# Changes to a minibinder against nucleoside 2-deoxyribosyltransferase

The target is nucleoside 2-deoxyribosyltransferase from Nitrosopumilus ureiphilus.

Target sequence: MDIYSSLKLCSLVLNQQEQTIKIFLANPLGFSEAGRFFLKEKFIPQIQNDKIRIINPWRNFDSDEKKIQEILKKDANEQDHELNEFNEFLGDRNESDLRSSDMVIAILDGVDVDSGTAAEIGLAYGLGKKIIGYRGDLRQTGENNQVQINLQVEYDIKKSGGKILNSIEQLSEYLKNEVEHI

Starting binder sequence: SAEAERELEALLKAQDYFSEQYLANRKLYQTSDYGRVRLRARREMRKYRKLARAAQDRYNAVLPLA

Every structure and effect described here comes from prediction, not from measurement.

## Round 1: position 16

The change is D to T at position 16, in the binder's first helix, where D16 lies against target S6 and hydrogen bonds to it. Predicted affinity rises, and this design becomes the parent. T16 keeps the hydrogen bond, so a neutral hydroxyl may suit this largely nonpolar target helix better than a charge that is costly to shield from water.

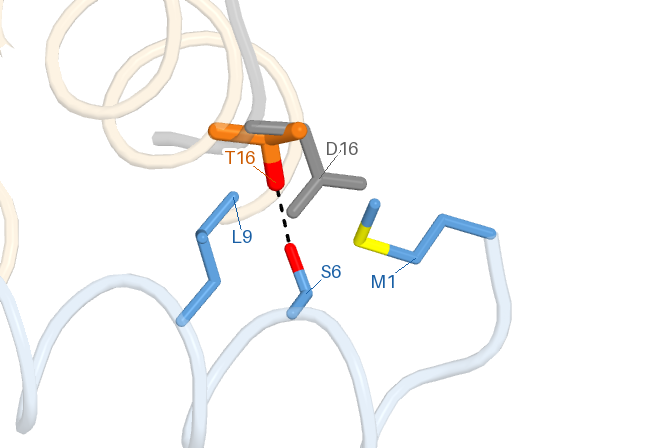
D to T at position 16 near target M1, S6 and L9, with the old side chain gray, the new one orange and target residues blue. Each close-up shows one of several predicted models, with close polar atoms joined by dashes; the description keeps to bonds found in a majority of the models.

## Round 2: position 33

D33, in the loop between the binder's helices, rests against target R99, forms a salt bridge with it, and has a backbone hydrogen bond to target K129. With D to E at position 33, predicted binding is unchanged, and the parent stays. E33 makes the same contacts, suggesting that either acid can reach R99.

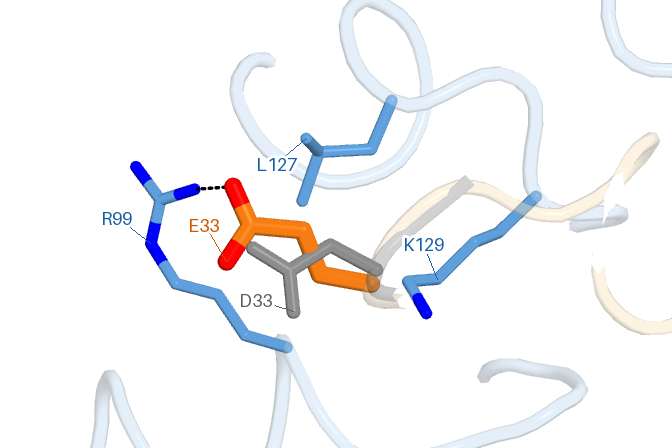
D to E at position 33, with target R99, L127 and K129.

## Round 3: position 39

This round tests L to M at position 39, a second-helix residue that touches target I182. Predicted affinity holds level, so L39 remains. M39 reaches target D102 as well as I182, but a nonpolar side chain probably gains little from touching an acidic residue.

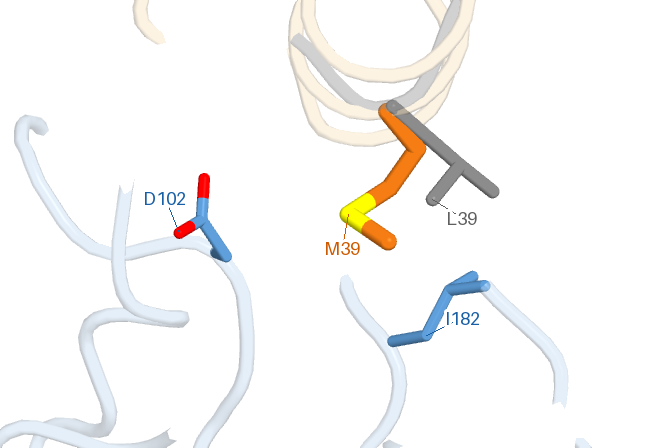
L to M at position 39, with target D102 and I182.

## Round 4: position 59

Y59, late in the binder's second helix, leans on target L7. Changing Y to F at position 59 leaves predicted binding about the same, and the change is dropped. F59 still meets L7, which suggests that the ring makes the contact and the hydroxyl adds little.

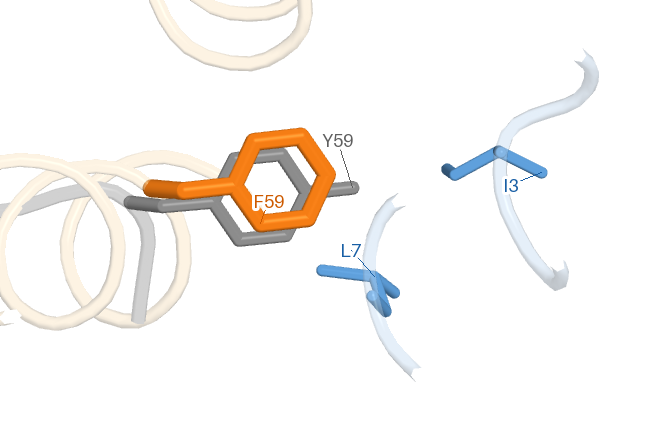
Y to F at position 59, with target I3 and L7.

## Round 5: position 38

The change is R to A at position 38, early in the second helix. R38 hydrogen bonds to the backbone of target S100 and S101 and forms a salt bridge with D102, while sitting near the like charge of K129. Predicted affinity falls, and R38 is kept. A38 has no lasting contact with the target, so arginine's polar bonds appear to outweigh any repulsion from K129.

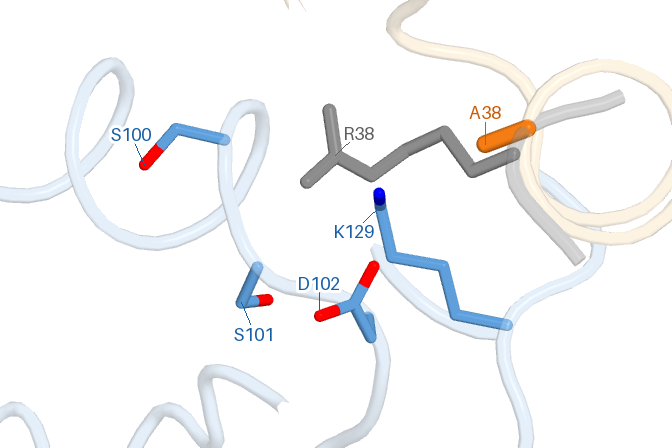
R to A at position 38, with target S100, S101, D102 and K129.

## Round 6: position 19

S19, in the binder's first helix, sits against target L9 and V13. With S to E at position 19, predicted binding is sharply reduced, and the parent stands. The complex can no longer be placed with confidence, so there are no reliable new contacts to read. A longer, charged side chain plausibly fits poorly into this close, nonpolar spot.

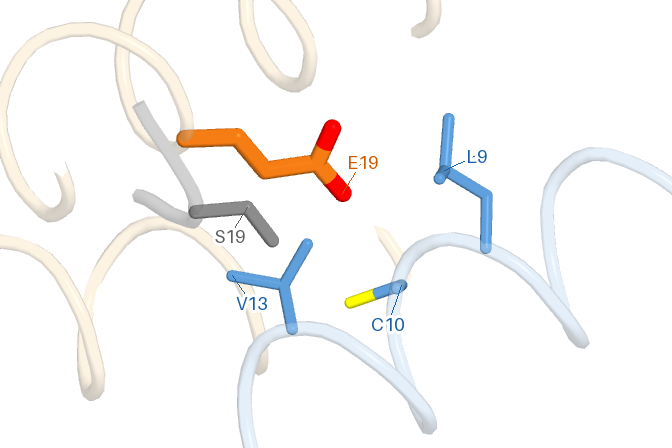
S to E at position 19, with target L9, C10 and V13.

## Round 7: position 49

Next is R to Q at position 49, in the second helix, where R49 hydrogen bonds to the backbone of target Q16. Predicted binding is improved, and the new parent carries Q49 alongside T16. Q49 bonds to the backbone of both V13 and Q16 of the target, and binder R42 gains a salt bridge with target E18. The shorter amide may fit better where the target helix gives way to a loop, though the new salt bridge could also contribute.

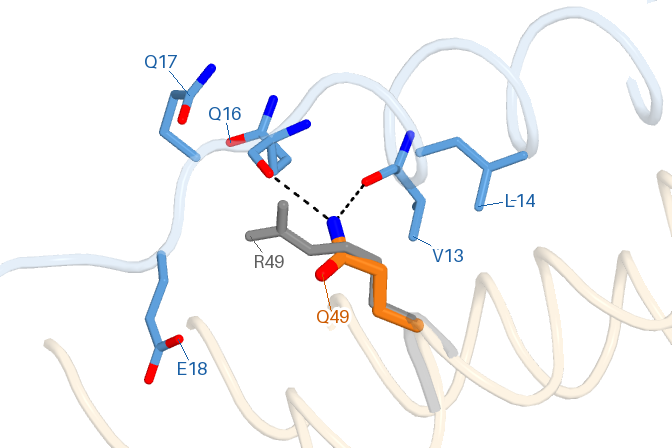
R to Q at position 49, with target V13, L14, Q16, Q17 and E18.

## Round 8: position 23

Binder L23, in the first helix, contacts target V13. On changing L to F at position 23, predicted affinity falls, so the leucine stays. F23 touches target L9, L12 and V13, and binder Q49 picks up nonpolar contact with V13, but binder S19 loses its contact there. The bulky ring may disturb the close fit one helical turn away.

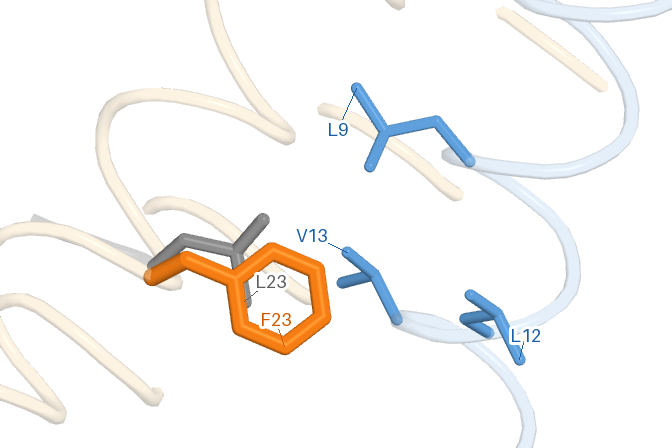
L to F at position 23, with target L9, L12 and V13.

## Round 9: position 33

D to E at position 33 is tried on the parent containing Q49, where D33 still pairs with target R99 and bonds through backbone to K129. Predicted affinity is steady, and D33 is retained. E33 preserves these contacts. Binder R38 is no longer near the positive charge of target K22, with no evident benefit.

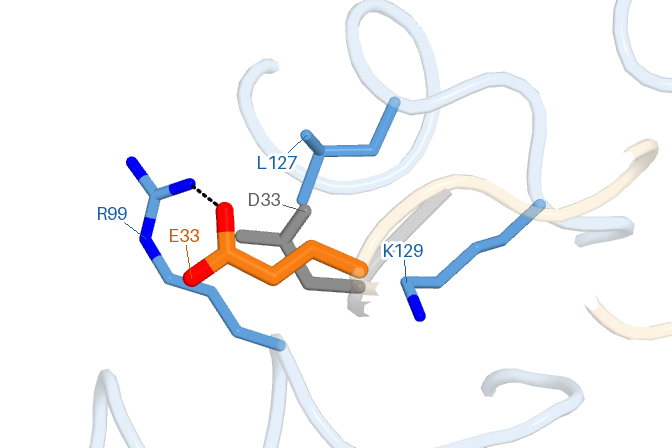
D to E at position 33, shown beside target R99, L127 and K129.

## Round 10: position 56

The change is Q to S at position 56, where the second-helix glutamine lies across target C10 and L14. Predicted affinity rises, and S56 joins T16 and Q49 in the parent. S56 only grazes those two residues, so the contacts do not explain the gain. One possibility is that a large polar amide is an awkward fit on this nonpolar surface.

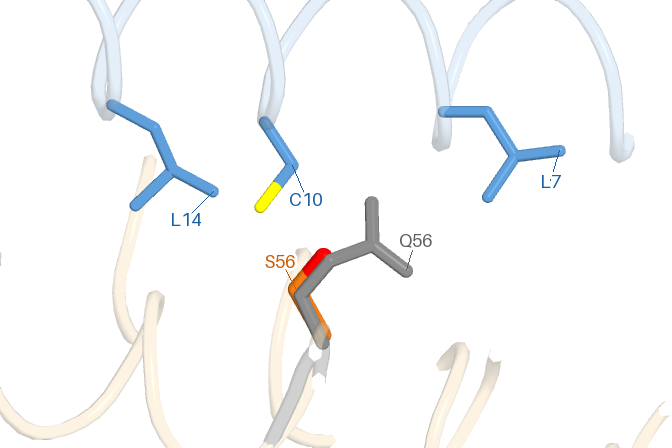
Q to S at position 56, with target L7, C10 and L14.

## Round 11: position 33

With S56 in place, the change is again D to E at position 33, whose partners remain target R99 and K129. Predicted binding is unchanged, and the parent keeps D33. E33 reproduces the salt bridge and the other contacts, so the extra methylene seems immaterial in all three backgrounds.

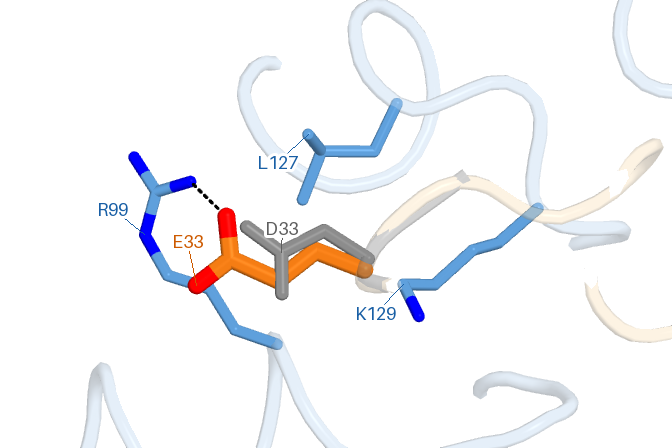
D to E at position 33, drawn with target R99, L127 and K129.

## Round 12: position 65

L65, near the binder's C terminus, makes no consistent contact with the target. After L to H at position 65, predicted affinity stays about where it was, and the change is set aside. H65 also lies clear of the target, which likely explains the indifference.

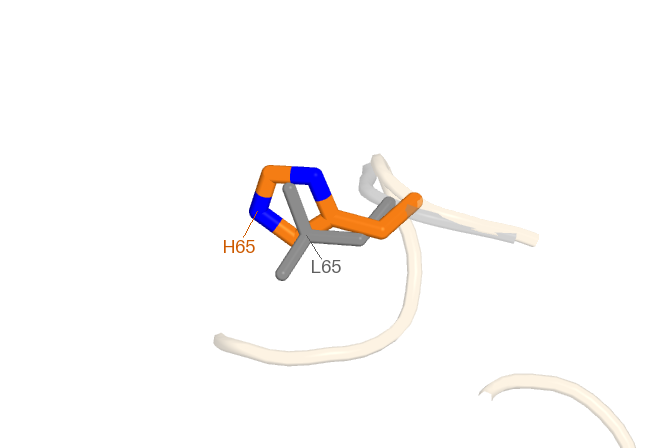
L to H at position 65, with no target residue near enough to draw.

## Round 13: position 53

This round tests R to K at position 53, in the second helix. R53 lies against target L14 and hydrogen bonds to its backbone. Predicted binding is essentially unchanged, so R53 stays. K53 lacks that bond and merely brushes L14, while binder R38 gains contact with target S100. Either the L14 contacts matter little or the gain offsets their loss.

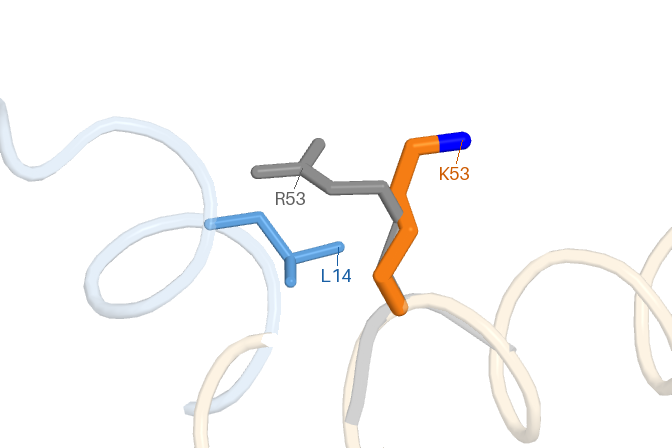
R to K at position 53, with target L14.

## Round 14: position 26

R26, in the binder's first helix, hydrogen bonds to target Q16. Changing R to Q at position 26 has no clear effect on predicted affinity, and the parent is retained. Q26 makes a hydrogen bond to the same residue, suggesting that the positive charge is dispensable.

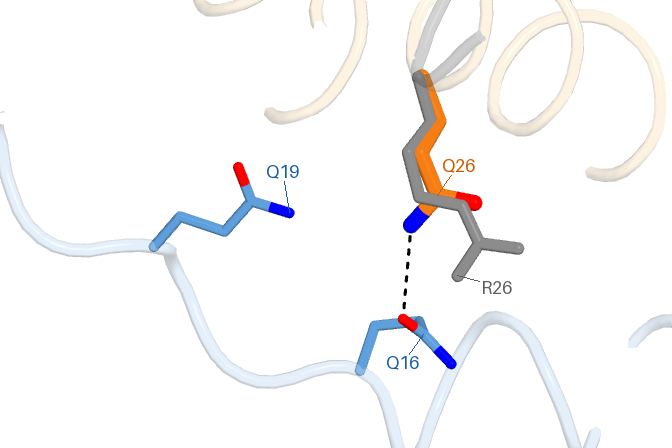
R to Q at position 26, with target Q16 and Q19.

## Round 15: position 15

The change is Q to A at position 15, a first-helix residue resting on target C10. Predicted binding is neither improved nor reduced, and Q15 remains. A15 hardly reaches C10, but binder S19 now touches it, perhaps making up for the shorter side chain.

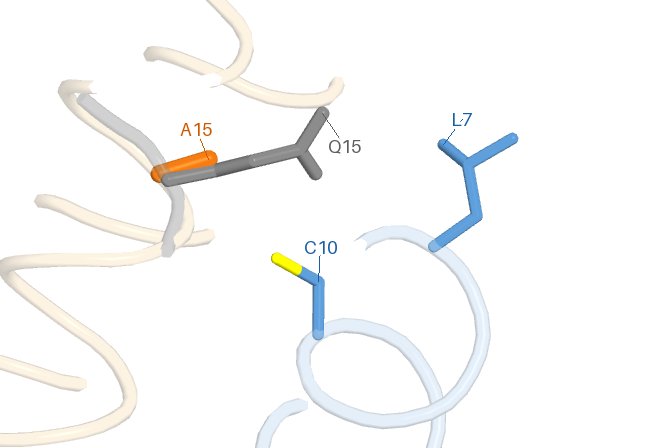
Q to A at position 15, with target L7 and C10.

## Round 16: position 19

Here the change is S to L at position 19, where the serine nestles against target L9 and V13. Predicted affinity falls steeply, and S19 is kept. L19 touches target L9, C10 and V13, and binder R42 gains contact with target I21. However, binder L12, Y22 and L23 lose contact with target S6, Q16 and V13, respectively. Since both charged E and nonpolar L fare much worse than S, size is the likely problem: a larger side chain may wedge the helices apart.

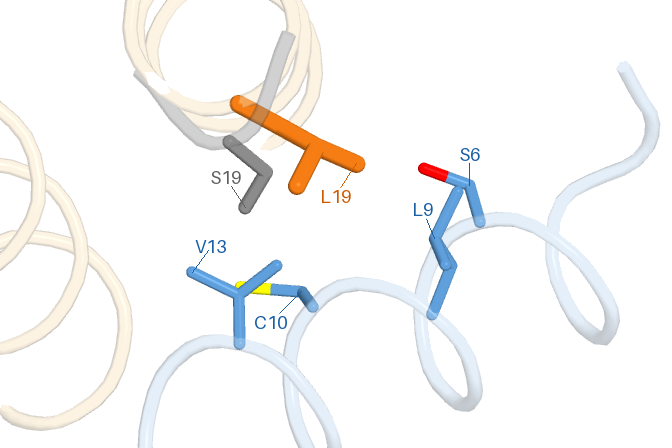
S to L at position 19, with target S6, L9, C10 and V13.

## The resulting design

The best design is the parent from round 10, carrying T16, Q49 and S56. Its predicted binding is greatly improved over the start, and its interface is modelled with confidence.

Final binder sequence: SAEAERELEALLKAQTYFSEQYLANRKLYQTSDYGRVRLRARREMRKYQKLARAASDRYNAVLPLA

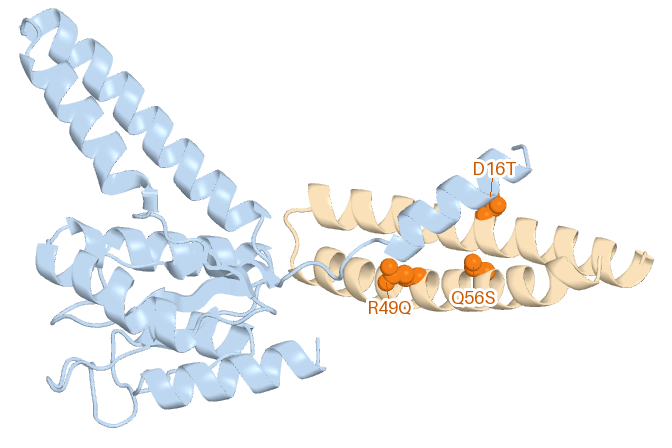
The whole final complex, with the target pale blue, the binder pale orange and the side chains that differ from the start as orange spheres.

## What this target wants

Along the target's N-terminal helix, from I3 to L14, the predictions favor a close fit without added bulk. Binder L12, Y22, L23 and Y59 supply nonpolar contacts, with F serving equally at 59. Position 19 is the most sensitive one tested and appears to need a small residue such as S. The predictions also prefer neutral T to D at 16, facing target S6, and small S to Q at 56, facing C10 and L14.

Where that helix ends, they favor Q at binder position 49, bonding to the backbone of target V13 and Q16. Nearby, binder R42 and R46 form salt bridges with target E18, though neither is tested directly.

At the polar patch spanning target R99 to D102, the predictions favor R at binder position 38 and accept either D or E at 33. Binder Y29 hydrogen bonds to D102, and Y34 and G35 meet target L127, all untested. Binder positions 15, 26, 39, 53 and 65 tolerate the single substitutions tried.

The predictions argue against enlarging position 19, placing a bulky ring at 23, or trimming R38 to alanine. Touching more target residues is not enough when it costs neighboring side chains their fit.